Mutations in a minibinder against a Duganella tetratricopeptide repeat protein

The target is a tetratricopeptide repeat-containing protein from an unclassified Duganella, possibly a single domain of it.

Target sequence: MQRGEAEALFQLSSAVKHLQEVGYRPRLACHLAKLATVLNLKGQRDAGLELVEHALSLCDAGQERGCQAEMLRIKGMLLEPVDEAAAEALYRRSIEVAESQGALSWQLRTMNNLSRLMTRQGHAADGRRLLLDVYNQFDEGFDTSDLPEARALLDQPSAG

Starting binder sequence: MSSRRVEELERLLEELMSLDRRIESKIDELINSDDVTTDEVREVFDIYKDANETFDRIERAAR

A model of the two together, with the target as the first chain:
């Protein structure tokens, strides 16, 4: 005879605890970010915008908080070729969201986008100043491509 | 009581795993597609919404 109910409940509760500990909601949101990133790389702006606009509307309804900063960043990237002012506003909004969530890595990633855009617009010194403020919050031992990118942006001459 | 709770959690966890497989499969399909439509993106969002709601129910049932 099996020890059914108590053992089953323990296994099920342990599974739920594991999902909470690994961050199920942020992991689920990563699927959307992965797709949006690929759509941006393929130049499928309409599909990418539909994805991020729908995701952002769910964040406004309180349903998709784990990826809001990244979705704003990707929307900025999708719009940058056609509307640099809109892209800048979205990057700044993304940085604000990431900062409010303590998401330092997402904050840096979007600051790289903003600094690069500002450099193209002739505001390299201001862009580097903003980037340096975020960059200096990182401790040693970081292993993300966003850090080498930030350092490259910080080290480049302000005007060609 | 506990048996009903076990059955509810089992059902919700199975549903969640099914939704996870569906969203991953759909996203992989779209990543490899030459042209992704807005209707296909909306389908991914419907699955995403269902997964989030199912996880909310799991968390409530597990309390």
């Amino acid at each position: 005879m099996q020890r059914g109910e108590a053992e089953a409940l323990f296994q099920l509760s342990s599974a739920v605890k594991h999902l909470q500990e690994v961050g199920y909601r942020p992991r689920l949101a990563c699927h959307l970010a992965k797709l949006a990133t690929v759509l941006n790389l393929k130049g499928q702006r309409d599909a990418g915008l539909e994805l991020v606009e729908h995701a952002l509307s769910l964040c406004d309804a309180g349903q998709e908080r784990g990826c809001q900063a990244e979705m704003l960043r990707i929307k900025g990237m999708l719009l940058e070729p056609v509307d640099e002012a809109a892209a800048e506003a979205l990057y700044r909004r993304s940085i604000e969201v990431a900062e409010s969530q303590g998401a330092l890595s997402w904050q840096l990633r979007t600051m790289n986008n903003l600094s690069r855009l500002m450099t193209r617009q002739g505001h390299a010194a201001d862009g580097r100043r903003l980037l340096l403020d975020v960059y200096n919050q990182f401790d040693e031992g970081f292993d993300t491509s966003d850090l080498p990118e930030a350092r490259a942006l910080l080290d480049q001459p302000s005007a060609g | 009581m506990s048996s009903r709770r076990v059955e509810e959690l089992e059902r919700l966890l199975e549903e969640l795993m099914s939704l996870d497989r569906r969203i991953e499969s759909k996203i992989d399909e779209l990543i490899n597609s030459d042209d992704v439509t807005t209707d296909e993106v909306r389908e991914v969002f419907d699955i995403y919404k269902d997964a989030n709601e199912t996880f909310d129910r799991i968390e409530r049932a597990a309390r």

All structures and binding outcomes here are computer predictions rather than measurements.

The starting binder is the initial reference, and the first variant changes its serine 33 to proline and phenylalanine 45 to tryptophan. Ser33, in the loop between its two helices, makes a backbone hydrogen bond to target Lys42, while Phe45 lies against target Leu32, His54 and Leu58. The variant is expected to be a much weaker binder. It has no reliable bound structure; proline may strain the loop, but the two effects cannot be separated.

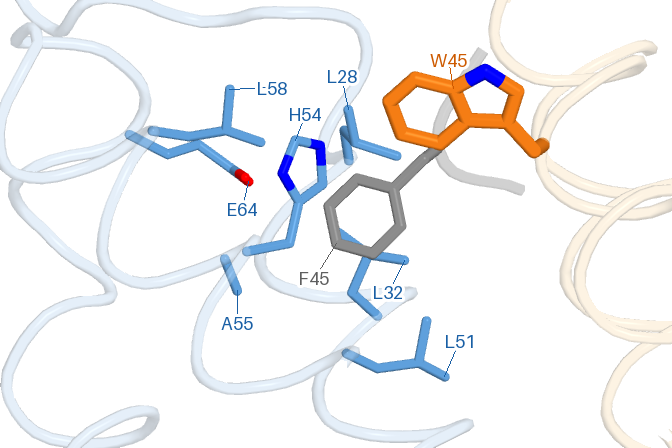
Phenylalanine 45 to tryptophan near target Leu32, His54 and Leu58, with the old side chain gray, the new one orange and target residues blue. In every panel, a dashed line is a polar contact in that particular model; the description keeps to bonds found in a majority of the models.

The next variant changes leucine 16 to tyrosine and leucine 30 to methionine. These first-helix leucines touch target Tyr24 and Leu35, respectively. The pair is expected to reduce affinity. The binder's placement becomes uncertain, so contacts offer no explanation.

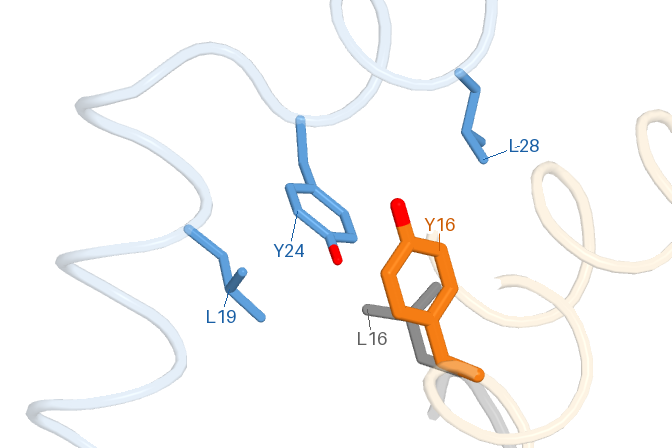
Leucine 16 to tyrosine near target Leu19, Tyr24 and Leu28.

Leucine 30 to tyrosine is combined with tyrosine 48 to methionine and lysine 49 to serine. Leu30 touches target Leu35, and Lys49 has no regular partner. Tyr48, on the second helix, rests against target Leu28, Ala29, Leu32, Leu58 and Glu64, hydrogen bonding to the last. A large drop in affinity is expected. No dependable complex emerges, and losing the broad ring at 48 is one plausible cause.

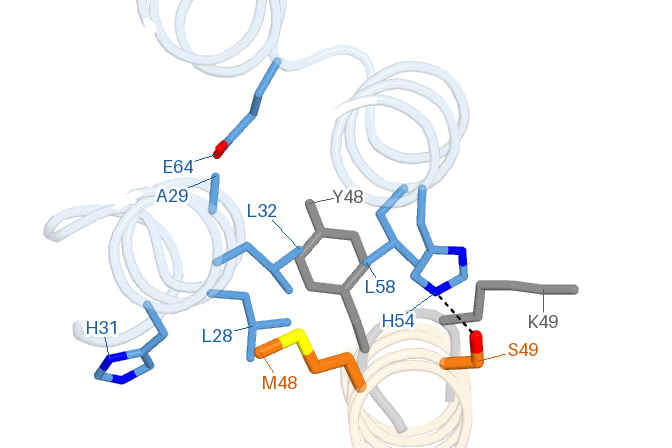
Tyrosine 48 to methionine and lysine 49 to serine near target Leu28, Leu32 and His54.

Another variant takes leucine 9 to tyrosine, valine 44 to threonine and tyrosine 48 to arginine. Leu9 meets target Leu12, Val44 meets target Leu35, and Tyr48 covers the patch around target Leu32. Binding is expected to be far weaker. The docking is unresolved, but a hydroxyl at 44 and a charge at 48 may suit these oily surfaces poorly.

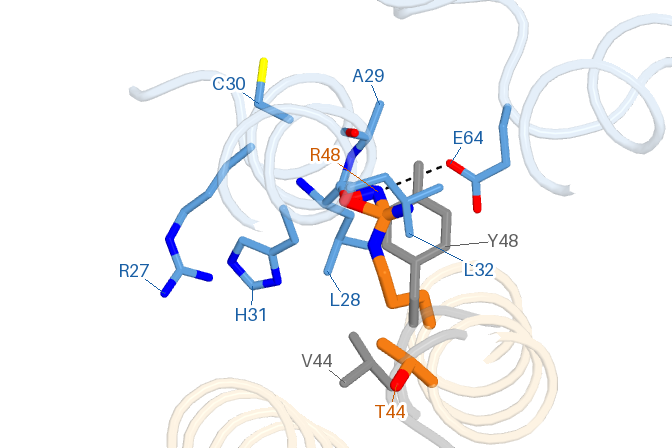
Tyrosine 48 to arginine and valine 44 to threonine near target Leu28, Leu32 and Glu64.

Phenylalanine 45 to tyrosine is paired with tyrosine 48 to arginine. The original rings sit a helical turn apart and share target Leu32 and Leu58. These mutations are expected to reduce affinity sharply. No trustworthy arrangement is found, perhaps because both add polarity over the same leucines.

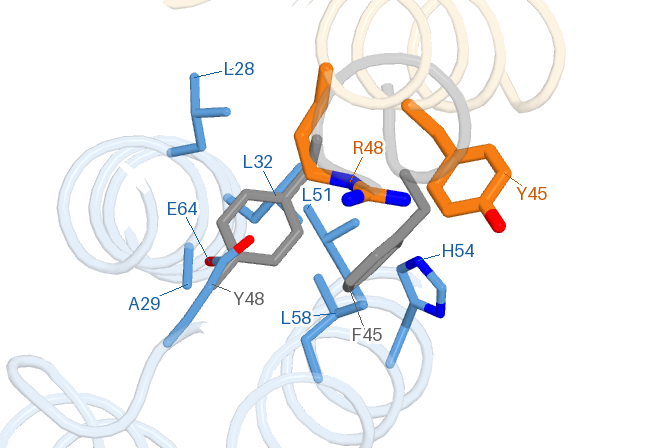
Tyrosine 48 to arginine and phenylalanine 45 to tyrosine near target Leu32, His54 and Leu58.

The following variant changes leucine 16 to glutamine, isoleucine 23 to alanine and alanine 62 to arginine. The original residues contact target Tyr24, Leu28 and Val16, respectively. A much weaker binder is expected. Its position on the target is unclear, although each mutation plausibly spoils a nonpolar contact by shrinking a side chain or making it polar.

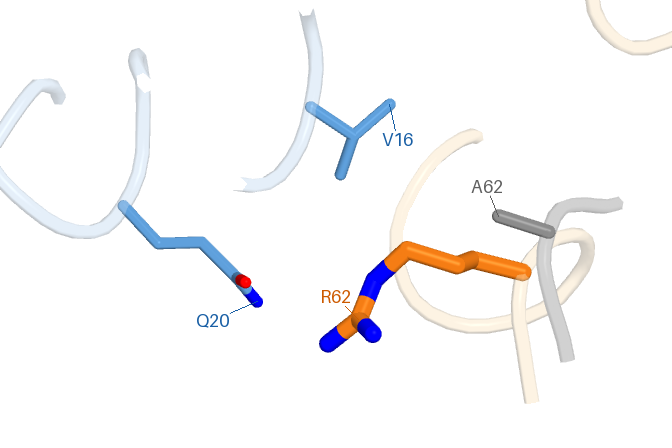
Alanine 62 to arginine near target Val16 and Gln20.

Phenylalanine 45 to tryptophan is now tested with tyrosine 48 to arginine, again replacing the rings over target Leu32 and Leu58. The combination is expected to reduce affinity. Trp45 keeps the old contacts and adds target Leu51 and Ala55. Arg48 forms a salt bridge with target Glu64 and touches Leu28, but leaves Ala29, Leu32 and Leu58, while binder Ile27 loses target Leu35. The salt bridge apparently cannot repay the lost packing. Alongside Arg48, tryptophan fares less badly at 45 than tyrosine, perhaps by covering more nonpolar surface.

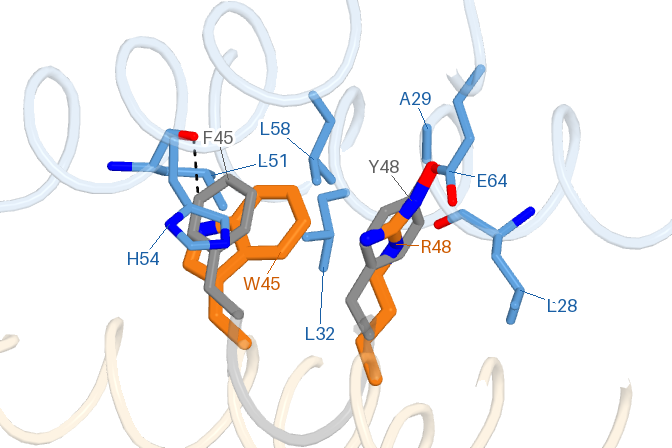
Tyrosine 48 to arginine and phenylalanine 45 to tryptophan near target Leu32, Leu51 and Glu64.

Threonine 38 to arginine comes with phenylalanine 55 to leucine, both on the second helix. Thr38 only grazes target Asp46 and Glu50, whereas Phe55 spans target Leu19, Gln20, Tyr24 and Arg25. The variant is expected to be a weaker binder. Leu55 retains only Arg25, suggesting that it is too small for this site. Arg38 finds no lasting partner, and binder Arg42 loses its salt bridge to target Glu50.

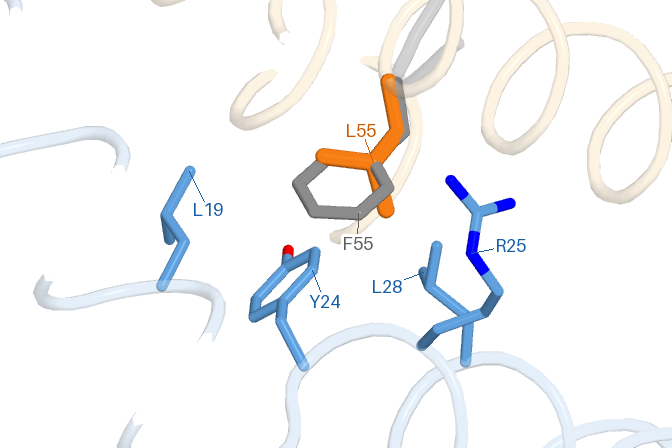
Phenylalanine 55 to leucine near target Leu19, Tyr24 and Arg25, with the old binder laid onto the new pose.

Leucine 9 to tyrosine is paired with aspartate 56 to valine. Leu9 touches target Leu12, and Asp56 forms a salt bridge with target Arg25. Lower affinity is expected. The complex cannot be modelled with confidence, but valine has no charge to offer Arg25, which may contribute.

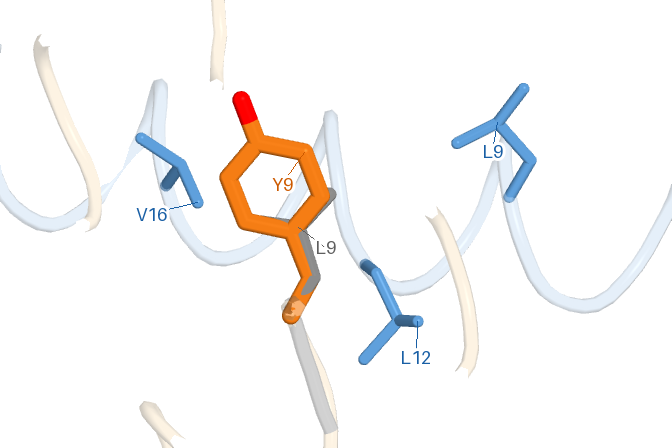
Leucine 9 to tyrosine near target Leu9, Leu12 and Val16, with the variant laid onto the earlier design's pose.

The next mutations are serine 3 to threonine, leucine 13 to methionine and glutamate 59 to aspartate. Ser3 makes a backbone hydrogen bond to target Glu5, and Leu13 brushes target Leu12 and Leu19. Glu59 hydrogen bonds to target Gln20 and pairs with Arg25. The set is expected to reduce affinity. Met13 settles against target Leu12, Val16 and Leu19, but Thr3 loses the hydrogen bond. Asp59 keeps Gln20 and loses the salt bridge, probably through shorter reach. The polar losses may outweigh the added packing.

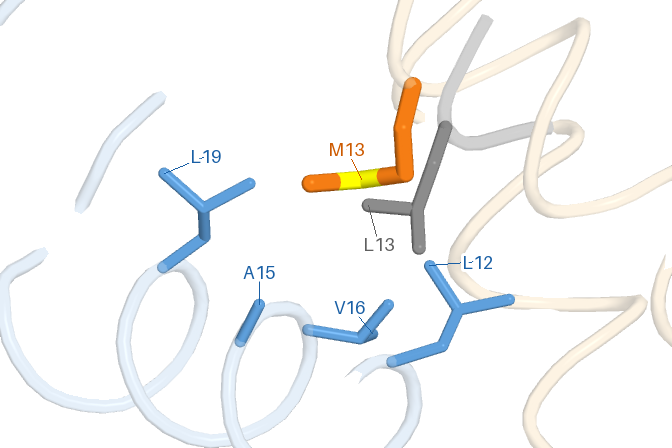
Leucine 13 to methionine near target Leu12, Val16 and Leu19.

Glutamate 10 to isoleucine is combined with leucine 30 to isoleucine. The original side chains lie against target Leu12 and Leu35, respectively. This is expected to be a weaker binder. Both isoleucines keep those partners, while nearby contacts shuffle and binder Asp35 loses its hydrogen bond to target Gln44. The contacts give no clear reason for the decline.

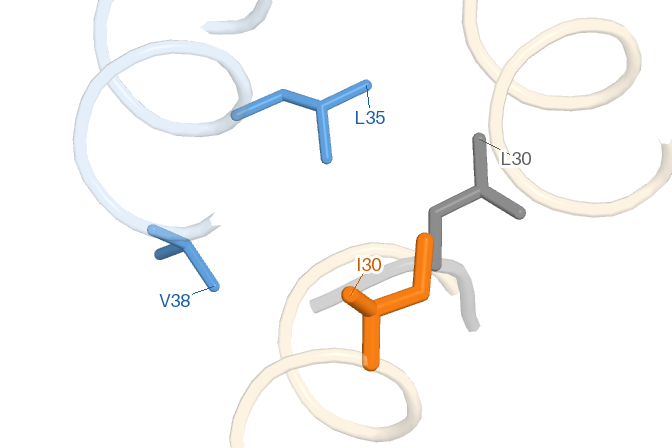
Leucine 30 to isoleucine near target Leu35 and Val38.

Another variant changes glutamate 10 to valine and valine 36 to methionine. Glu10 touches target Leu12, and Val36, in the loop, touches target Leu39. Affinity is expected to fall steeply. No credible bound structure results. Like isoleucine, valine branches near the backbone and favors helices less than glutamate does, though the loop mutation could equally be responsible.

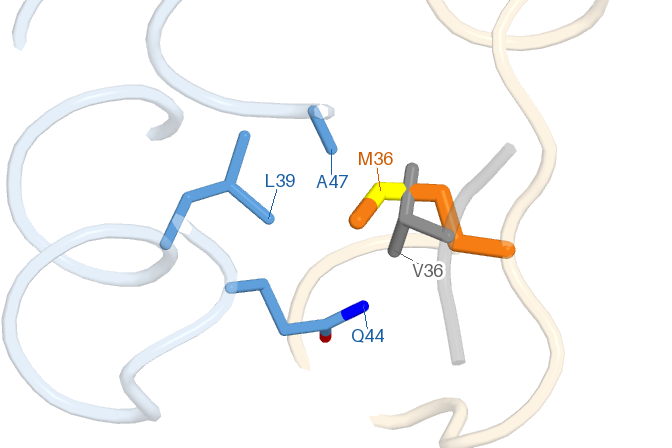
Valine 36 to methionine near target Leu39, Gln44 and Ala47, with the variant laid onto the earlier design's pose.

Methionine 17 to phenylalanine comes with isoleucine 31 to glutamate and lysine 49 to tyrosine. Met17 and Lys49 lack regular partners, while Ile31 touches target Lys34 and Val38 and bonds through its backbone to Lys42. The mutations are expected to enhance affinity, and this variant becomes the reference. Phe17 grazes target Leu19 and Tyr24, and Tyr49 hydrogen bonds to target His54. Glu31 keeps Val38 and the backbone bond, although a few contacts elsewhere lapse. Recruiting idle positions and placing an acid near target lysines may both help, but no mutation can be credited alone.

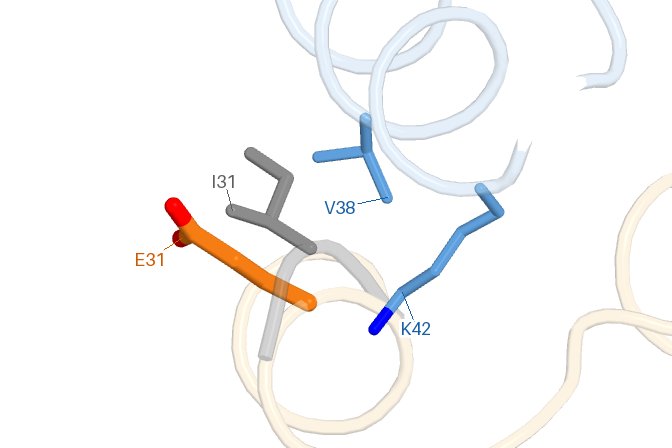
Isoleucine 31 to glutamate near target Val38 and Lys42, with the old binder laid onto the new pose.

The following variant takes isoleucine 27 to tryptophan, serine 33 to tyrosine and alanine 62 to threonine. Ile27 nestles against target His31, Lys34 and Leu35, Ser33 makes its backbone bond to target Lys42, and Ala62 meets target Val16. It is expected to be a far weaker binder than the new reference. Its placement is unreliable; tryptophan may be too bulky for the site at 27.

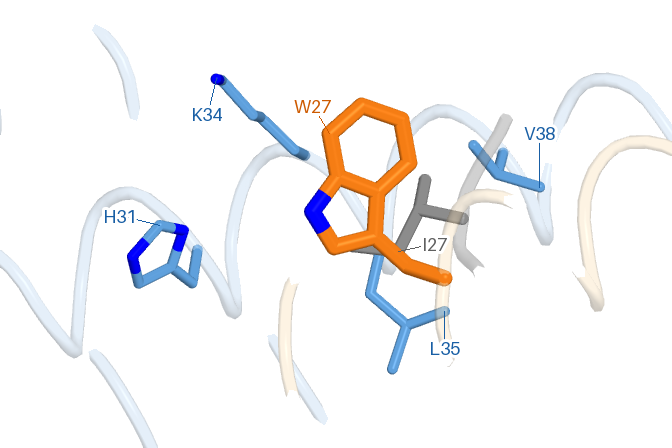
Isoleucine 27 to tryptophan near target His31, Lys34 and Leu35.

Phenylalanine 17 to tryptophan is paired with alanine 62 to glutamine. Phe17 lightly touches target Leu19 and Tyr24, and Ala62 rests on target Val16. Affinity is expected to be essentially unchanged, and the reference stays. Trp17 has no persistent contact, Gln62 keeps Val16, and binder Leu13 gains target Leu12. Both positions seem to have room for some larger side chains.

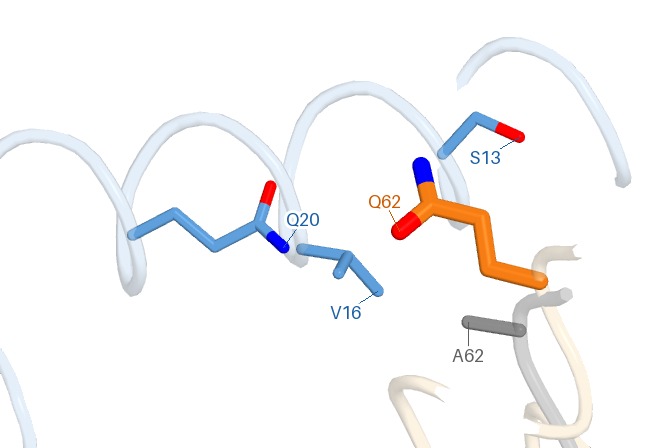
Alanine 62 to glutamine near target Ser13, Val16 and Gln20.

Serine 33 to tryptophan is tested with tyrosine 48 to methionine. Ser33 bonds to target Lys42, and Tyr48 covers target Leu28, Ala29, Leu32 and Leu58. The pair is expected to reduce affinity. Trp33 preserves the backbone bond. Met48 keeps Leu28 and Leu32 and adds target His31, but gives up Ala29 and Leu58, while binder Phe45 and Tyr49 lose target His54. Despite a new salt bridge from binder Asp20 to target Arg27, a flexible chain seems a poor substitute for the ring.

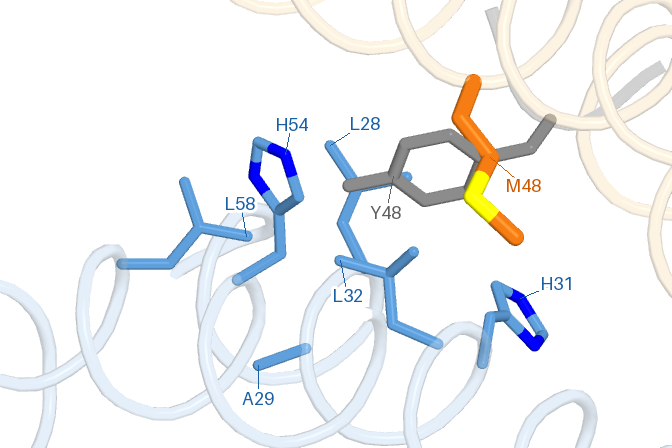
Tyrosine 48 to methionine near target Leu28, Leu32 and Leu58.

The next mutations are arginine 5 to histidine, leucine 16 to lysine and aspartate 20 to asparagine. Arg5 touches target Leu9, Leu16 touches target Tyr24, and Asp20 hydrogen bonds to target Tyr24 and His31. Much weaker binding is expected. No convincing complex forms, possibly because lysine disturbs the nonpolar contact or neutral asparagine accepts hydrogen bonds less strongly.

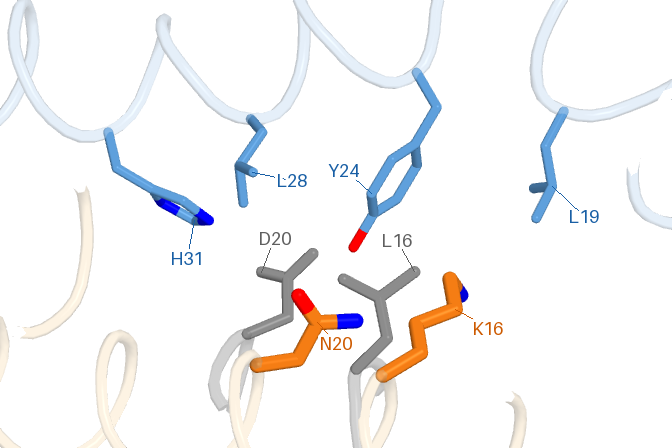
Aspartate 20 to asparagine and leucine 16 to lysine near target Tyr24 and His31, with the variant laid onto the earlier design's pose.

Phenylalanine 45 to arginine is combined with asparagine 52 to valine. Phe45 lies against target Leu32, Leu51 and His54, and Asn52 hydrogen bonds to target Arg25. The variant is expected to be a stronger binder and becomes the reference. Arg45 retains only Leu51, Val52 skims target Arg25 and Leu28, and binder Ser2 gains target Glu5. These sparser contacts do not explain the gain, though they suggest that a ring at 45 is dispensable here.

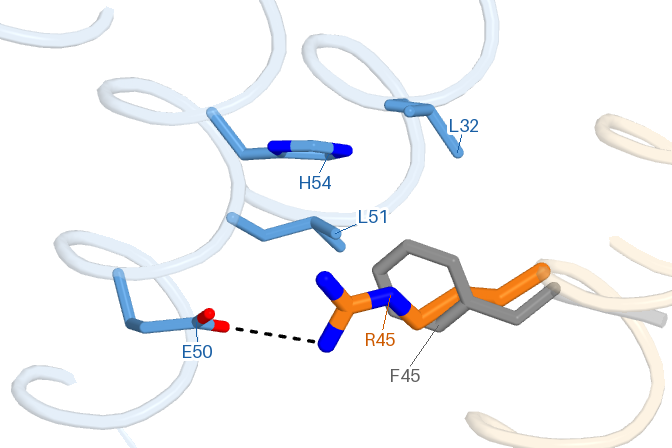
Phenylalanine 45 to arginine near target Leu32, Glu50, Leu51 and His54.

Phenylalanine 17 to glutamine comes with glutamate 24 to phenylalanine and glutamate 31 to aspartate. Phe17 now rests on target Leu19 and Tyr24, Glu24 on target His31, and Glu31 on target Val38, with its backbone bonded to Lys42. The mutations are expected to reduce affinity greatly. Phe24 keeps His31, but Gln17 and Asp31 lose their partners, and the binder's N-terminus loses contacts with target Glu5 and Leu9. A polar residue at 17 and a shorter one at 31 may together loosen the first helix's hold.

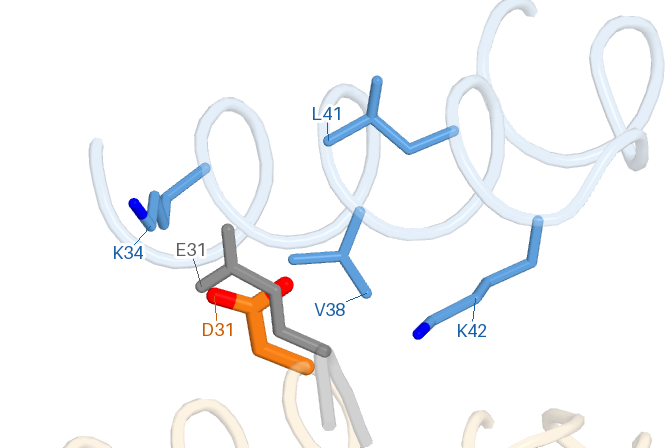
Glutamate 31 to aspartate near target Lys34, Val38 and Lys42.

The best design carries methionine 17 to phenylalanine, isoleucine 31 to glutamate, phenylalanine 45 to arginine, lysine 49 to tyrosine and asparagine 52 to valine. It is expected to be a much stronger binder than the starting design, and its interface is modelled with confidence.

Final binder sequence: MSSRRVEELERLLEELFSLDRRIESKIDELENSDDVTTDEVREVRDIYYDAVETFDRIERAAR

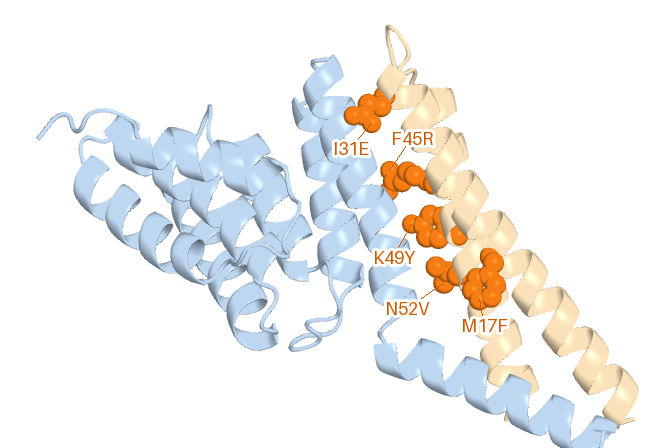
The final complex, with the target pale blue, the binder pale orange and side chains that differ from the start as orange spheres.

The predictions favor a binder that covers this target's nonpolar helical surface with well-fitted side chains. Aromatic rings appear central: binder Tyr48 over target Leu28, Ala29, Leu32 and Leu58, and Phe55 over target Leu19, Tyr24 and Arg25. Medium-sized aliphatic residues suit binder positions 9, 16, 23, 27, 36 and 44, and a ring suits 17.

Around this packing, the favored binder offers acids with enough reach: Asp56 and Glu59 for target Arg25, Asp28 for target Lys34, and Asp20 for target Tyr24 and His31. Binder Tyr49 hydrogen bonds to target His54, and the backbone at 31 and 33 holds target Lys42. Position 45 accepts arginine, at least alongside Val52.

The predictions disfavor replacing Tyr48 or Phe55 with nonaromatic residues, shortening Glu31 or Glu59, putting polar groups at 16, and adding bulk at 27. Because every variant combines mutations, these preferences remain inferences, best supported where a pattern recurs, as at Tyr48.